A phenylalanine in a loop, right after a glycine, is the most distinctive residue of this site on a cupin type-2 domain-containing protein from Alphaproteobacteria. The binder was a helical miniprotein of 68 residues. Nobody measured binding: all structures and effects described here came from computational prediction.

Target: MTKHSTGYVHHKAKNAIWEQGFREYFEYRDLELGNATNGGHYAQVIRAKKAFTGGTGHHAHNVPFHWTYILKGWIEFDFKGVGVTKLEAGDCQYMPEGCHHELMACSDDLEMIEMYSPGEIGDIKIPDWRK

Starting binder: GLTAEQFLAAIKQMKQPKAKEAFVRATMAQLTPEQRKEFPSRAKEAPGLSDQTYRLVLRGDREAKQAQ

The predicted pose of the binder on its target:
């Protein structure tokens, strides 16, 4: 019986690969959860390359589970129906499916964990906020 | 050939991360110069495309440029 054939993964921090995403002020570190769970879940670390101030419009996520935990620095969101929220190191938040939000600002040392499920096997839908 | 719209529709529907990565890499490697400008630009604007999948497109573009 091969007990590790069930998909145990140890992602070591020293092997981190940071990639630029769609936002120029963020880099992303894939935590291998997507591959480990065959797309069932996704997790990444997001870090700031520089401070950001200035909203860019409202967005929403089309996943039933979306969770973040702030490791360093701070980040501000404006949530429809809630208002502006500042998350600091040690804080976490849950975003329900379809929650309209806007990234307003972040510190230049921001680092946070983001998790969502399903793990986006090409099917994460983001509603058009201008409708 | 594959249009940007068809490419984006395909990767949005792919459920297996490794298969999606392979498909993106193979597709980007065969694009014409015009398509190499178009596909990443369209991906950045695509509704419902995750940042995670967009990063695969960017990686494929970089690899295609280095191979040429």
């Amino acid at each position: 019986m091969t007990k590790h054939s069930t998909g145990y993964v140890h992602h070591k921090a020293k092997n981190a690969i940071w990639e630029q995403g769609f936002r120029e002020y963020f880099e992303y570190r894939d935590l291998e959860l997507g591959n480990a769970t065959n797309g069932g879940h996704y997790a990444q670390v997001i870090r700031a390359k520089k401070a950001f101030t200035g909203g860019t419009g409202h967005h929403a996520h089309n996943v039933p589970f979306h969770w973040t935990y702030i490791l360093k620095g701070w980040i501000e969101f404006d949530f429809k129906g809630v208002g502006v929220t500042k998350l600091e190191a040690g804080d976490c938040q849950y975003m329900p499916e379809g929650c309209h939000h806007e990234l307003m600002a972040c510190s230049d040392d921001l680092e946070m964990i983001e998790m969502y499920s399903p793990g986006e096997i090409g099917d994460i839908k983001i509603p058009d906020w201008r409708k | 050939g594959l249009t940007a719209e068809q490419f984006l529709a395909a990767i949005k529907q792919m459920k297996q991360p490794k298969a999606k990565e392979a498909f993106v890499r193979a597709t980007m490697a065969q694009l014409t110069p015009e398509q190499r400008k178009e596909f990443p630009s369209r991906a950045k604007e695509a509704p419902g495309l995750s940042d995670q999948t967009y990063r695969l497109v960017l990686r494929g573009d970089r690899e295609a440029k280095q191979a040429q």

That phenylalanine is the target's F22. At the start, the binder's fourth helix lay against it and G21, and reached the target's Y28, Y42, Q44, Y116, E19 and E120. The binder's Q16 and P17 met another target loop at N38 and G39. Each design was made from, and compared with, the best one so far, which I call the working design.

The first design, K12R/Q13R, left the modelled interaction about the same. Both positions are in helix 1, and neither held a steady contact with the target before or after, so the added charge had no lasting partner. The starting sequence remained the working design.

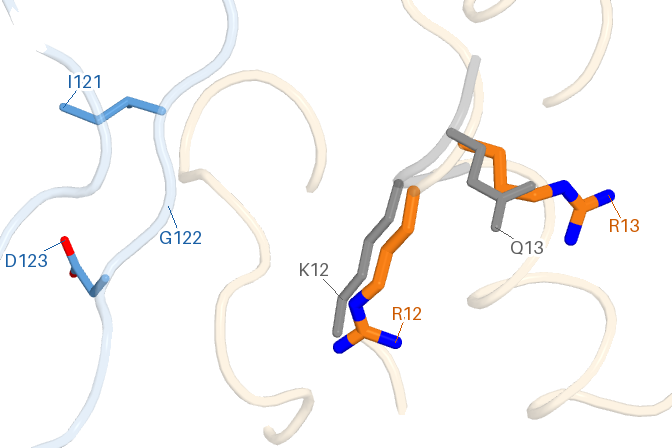
K12R/Q13R near the target's I121, G122 and D123, with old side chains gray, new ones orange and target residues blue. Dashes in these pictures mark polar contacts in a single prediction; the description keeps to bonds found in a majority of the models.

Y54F, in helix 4, also made no real difference to the modelled interaction and was not kept. Phenylalanine rested against the target's G21 and F22 as tyrosine had, suggesting that the ring mattered more than its hydroxyl, although the binder's D51 lost some contact with that loop.

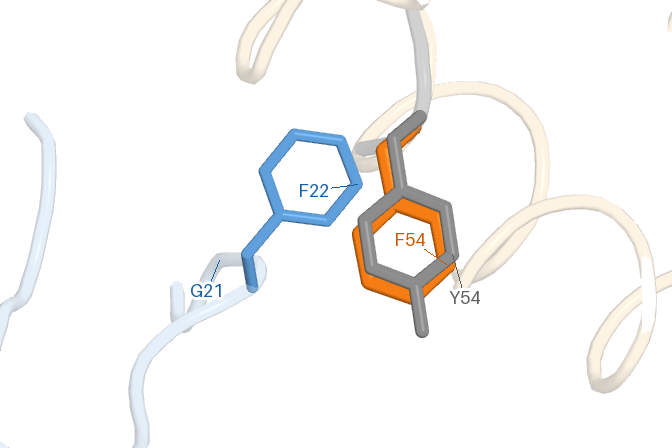
Y54F beside the target's G21 and F22.

With R55Y, the modelled interaction became far weaker. From helix 4, the arginine had stretched along the target's E19, Q20, G21 and Y28 and hydrogen-bonded to Y42 and Q44. The variant could not be placed reliably, probably because a rigid ring lacks arginine's reach and spread of hydrogen-bond donors.

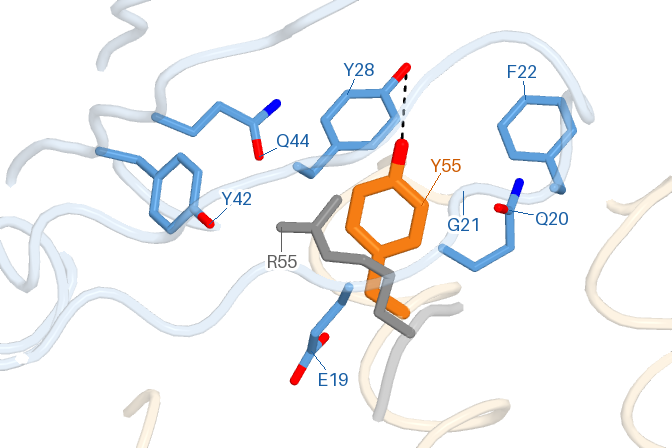
R55Y among the target's E19, Q20, G21, F22, Y28, Y42 and Q44.

P17Y/E45D strengthened the modelled interaction and became the working design. In helix 2, proline had touched only the target's N38 and G39. Tyrosine also covered G34, N35 and Y42, and its backbone hydrogen-bonded to N38. The binder's K18 and E21 gained hydrogen bonds to the target's N38 and N35, respectively, though R55 lost its bond to Y42. Position 45, in helix 3, had no steady contact either way, so tyrosine looked the likelier cause, but this pair could not establish that.

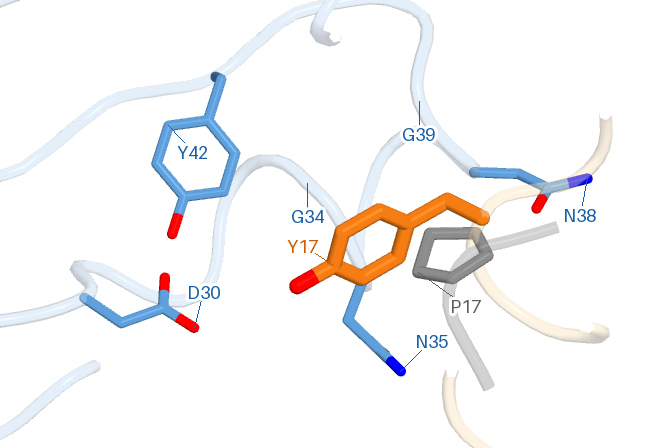
P17Y with the target's D30, G34, N35, N38, G39 and Y42.

R59Y weakened the modelled interaction sharply. In the working design, this helix 4 arginine formed salt bridges with the target's E19 and D30. A neutral tyrosine cannot pair with those acids in the same way, which may be why no dependable binding pose emerged.

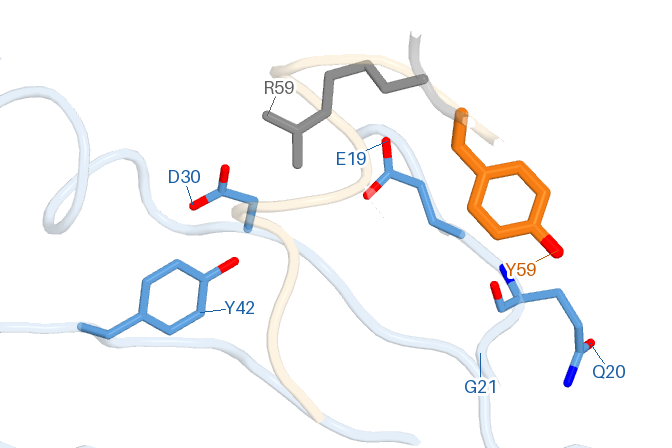
R59Y laid onto the earlier design's pose, near the target's E19, Q20, G21, D30 and Y42.

Next came P40V/L49V, which gave a stronger modelled interaction and was carried forward. The contacts do not explain the gain. Position 40, in helix 3, had no steady target contact, and loop position 49 only grazed the target's F22 as either leucine or valine. An effect on the binder's own shape is possible.

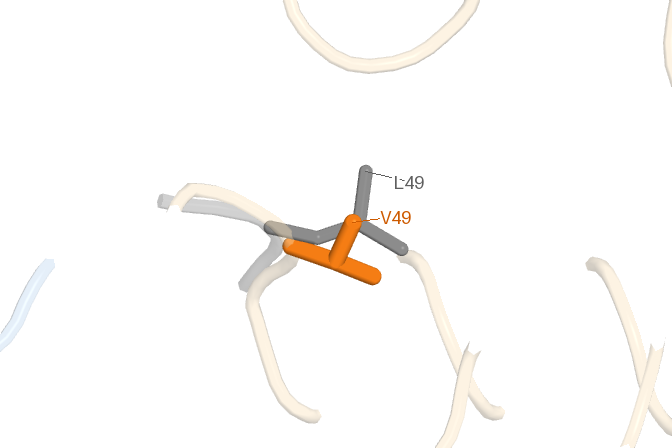
L49V, with no target residue close enough to be drawn.

The modelled interaction held level with K18R/R62T, and neither edit was kept. In helix 2, R18 retained the backbone bond to the target's N38 and added bonds to the N35 and A36 backbone, but came near the like-charged K3. In helix 4, T62 gave up arginine's salt bridge with the target's E19. Gains and losses may have cancelled.

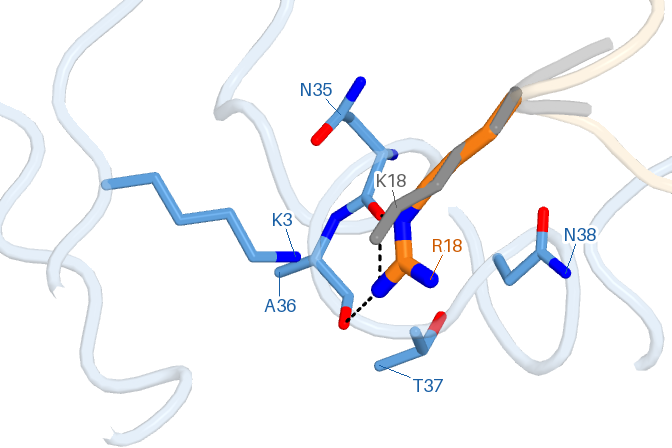
K18R near the target's K3, N35, A36, T37 and N38.

Y17F/D51A made the modelled interaction much weaker. F17 preserved most of tyrosine's contacts, losing the target's G39. In helix 4, A51 still touched the target's F22 but lacked aspartate's hydrogen bonds to the F22 backbone and Y28, while the binder's Y54 and R55 lost contacts along that loop. The missing carboxylate is a plausible cause, though the edits were not separated.

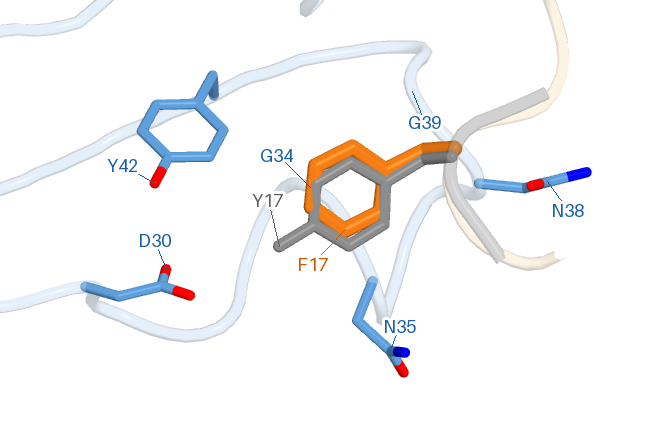
Y17F with the target's D30, G34, N35, N38, G39 and Y42.

For Y17P/D51E, the modelled interaction again fell a long way. Glutamate kept aspartate's hydrogen bonds to the target's F22 and Y28. Proline, however, lost the target's N35 and Y42 and the backbone bond to N38, and the binder's K18 let go of N38 too. The visible damage centred on helix 2, although a cost from the longer acid could not be excluded.

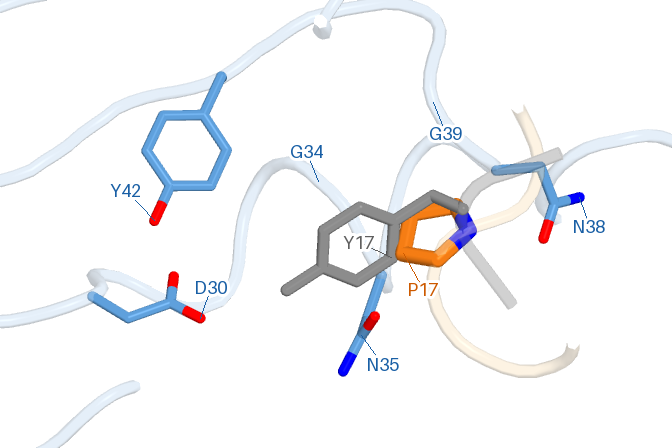
Y17P with the target's D30, G34, N35, N38, G39 and Y42.

Q52M/R59H produced a far weaker modelled interaction, with no trustworthy pose. Q52, in helix 4, had leaned on the target's Y42 and hydrogen-bonded to Y116, E120 and the G119 backbone, a network methionine cannot reproduce. Histidine is shorter than arginine and mostly uncharged, a poor match for the target's E19 and D30. Either edit could have been responsible.

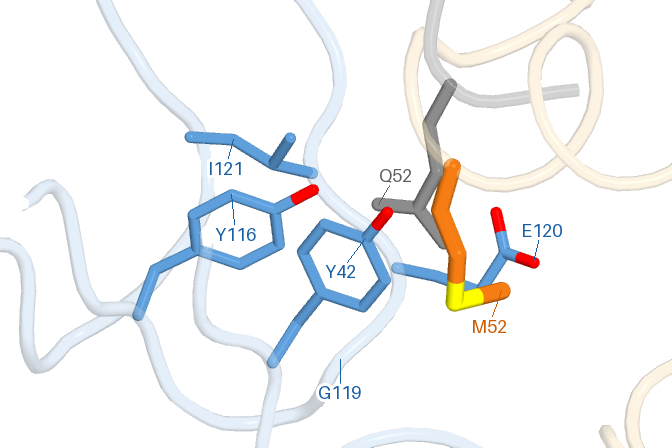
Q52M near the target's Y42, Y116, G119, E120 and I121.

After K20D/Y54F, the modelled interaction was much weaker and the binder's position uncertain. K20, in helix 2, had formed a salt bridge with the target's E120, so aspartate would put acid against acid. Y54F alone had been tolerated in the starting binder, making the charge reversal the likelier explanation.

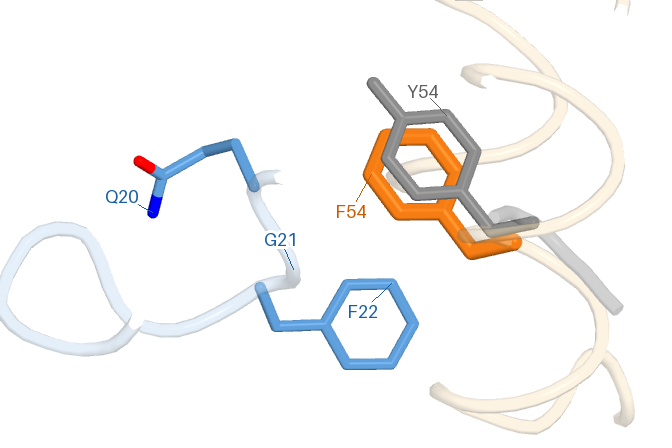
Y54F beside the target's Q20, G21 and F22.

Y54D/R55E cut the strength of the modelled interaction drastically, leaving no reliable pose. The pair removed the ring lying on the target's G21 and F22, along with the arginine bonded to Q44. It also brought more negative charge toward the target's E19 and D30, so lost packing and repulsion may both have contributed.

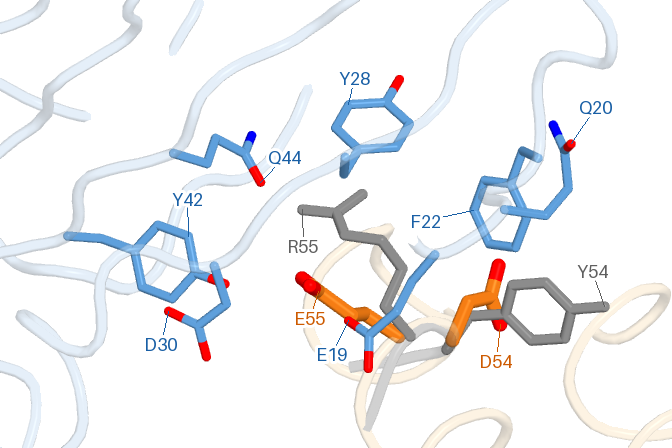
Y54D/R55E laid onto the earlier design's pose, near the target's E19, Q20, F22, Y28, D30, Y42 and Q44.

D45E/R59Q weakened the modelled interaction, though less severely. Position 45 still had no steady contact. Glutamine merely brushed the target's E19 and D30, without arginine's salt bridges, and nearby helix 4 contacts shifted. Together with the tyrosine and histidine variants, this suggested that position 59 needed a long, positive side chain.

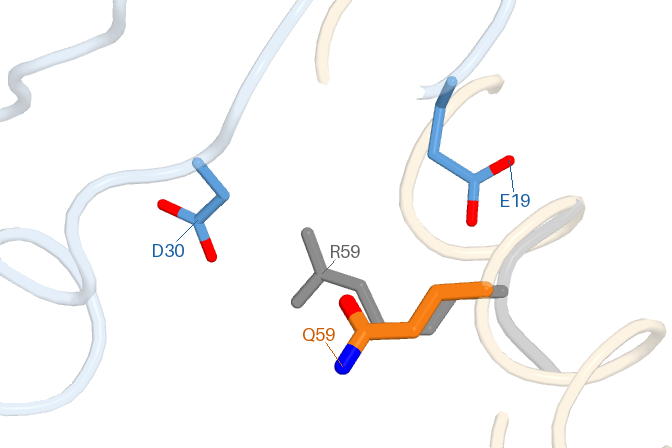
R59Q facing the target's E19 and D30.

With D51N/Q52W, the modelled interaction weakened greatly and the binder found no convincing placement. Asparagine trades one of aspartate's hydrogen-bond acceptors for a donor, which could upset the bonds to the target's F22 backbone and Y28. Tryptophan put a bulky ring where glutamine had linked the target's Y116, G119 and E120. Their separate costs remained unknown.

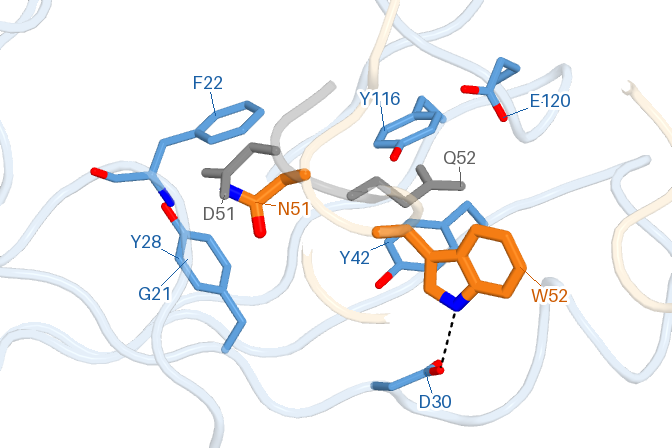
D51N/Q52W among the target's G21, F22, Y28, D30, Y42, Y116 and E120.

Y17L/D45W came out with a far weaker modelled interaction. Tryptophan reached the target's F22 and R23, and the binder's S50, D51 and Q52 found new polar partners. But leucine lost the target's N35 and N38, and the binder's Q16 and K18 lost their hydrogen bonds to N38. The new contacts apparently did not make up for loosening that patch.

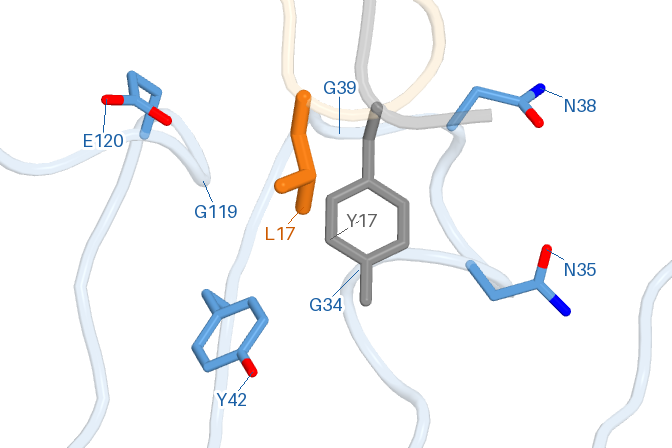
Y17L near the target's G34, N35, N38, G39, Y42, G119 and E120.

A single edit, L58K, made the modelled interaction stronger and entered the working design. In helix 4, leucine had hardly reached the target's Q20, whereas lysine hydrogen-bonded to its backbone. A long, flexible side chain ending in a donor seems well suited to that loop's carbonyl. The binder's Q16 also settled against the target's N38.

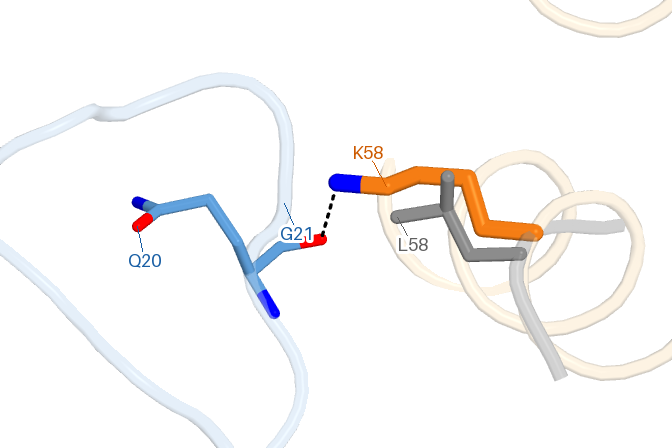
L58K beside the target's Q20 and G21.

K18L/S50D left the modelled interaction much weaker. Leucine touched the target's G34, N35, N38 and G39, but the backbone bond to N38 disappeared, as did the binder's Q16 contacts there. In the loop before helix 4, serine had hydrogen-bonded to the target's E120. Aspartate bonded to the G122 backbone instead, perhaps repelled by the acid. New bonds elsewhere did not compensate.

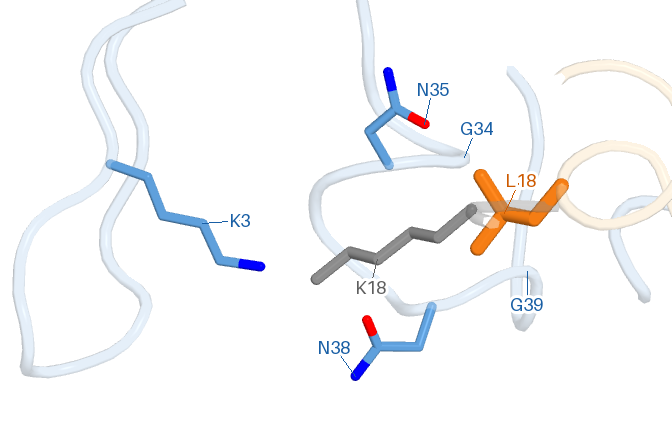
K18L near the target's K3, G34, N35, N38 and G39.

Y17P on its own weakened the modelled interaction by a wide margin. Proline lost the target's G34 and Y42 and the backbone bond to N38, and the binder's Q16 and K18 lost contacts with N38 as well. This isolated the value of position 17. Proline has neither a broad aromatic face nor a backbone NH, so it probably could not seat the start of helix 2 as tyrosine did.

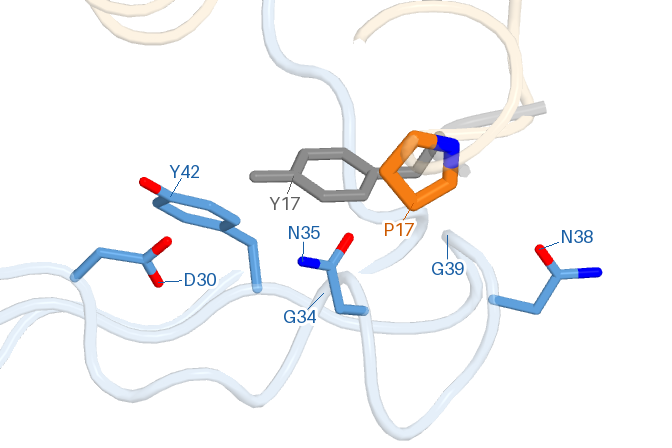
Y17P with the target's D30, G34, N35, N38, G39 and Y42.

K18Y/R59F gave a much weaker modelled interaction, without a credible pose. Aromatic rings replaced both the lysine lying against the target's N35 and N38 and the arginine paired with E19 and D30. Since R59Y alone had been similarly costly, the result said little about position 18.

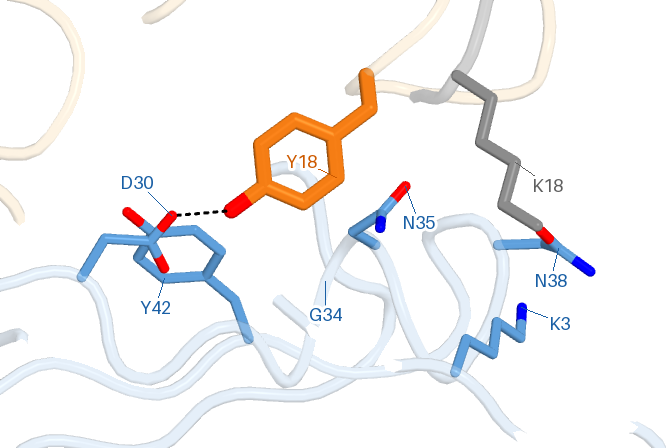
K18Y near the target's K3, D30, G34, N35, N38 and Y42.

The best design overall carried P17Y/P40V/E45D/L49V/L58K. Its modelled interaction was far stronger than the starting binder's, and its interface was predicted with confidence.

Final binder: GLTAEQFLAAIKQMKQYKAKEAFVRATMAQLTPEQRKEFVSRAKDAPGVSDQTYRLVKRGDREAKQAQ

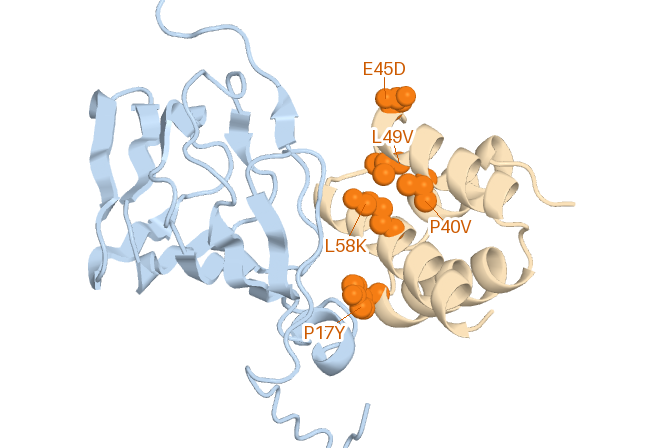
The whole final complex, with the target pale blue, the binder pale orange and side chains that differ from the start as orange spheres.

For this target, the predictions favored a binder that held on with both helix 2 and helix 4. On helix 2, they favored tyrosine at 17 across the target's G34, N35, N38 and Y42, lysine or possibly arginine at 18 with its backbone bonded to N38, and lysine at 20 facing E120. On helix 4, they favored an aromatic ring at 54 over the target's G21 and F22, arginine at 55 reaching Q44, lysine at 58 for the Q20 backbone, and arginine at 59 between E19 and D30. The binder's S50, D51 and Q52 supplied hydrogen bonds worth preserving, though they were only ever changed alongside other positions.

The clearest things to avoid were proline at 17 and tyrosine at 55 or 59. Paired edits also argued against any neutral residue tried at 59, acids at 20, 50, 54 or 55, and hydrophobic replacements at 51 or 52. Broadly, the predictions favored rings over the target's glycines, and positive charges or hydrogen-bond donors toward its acids and loop backbone.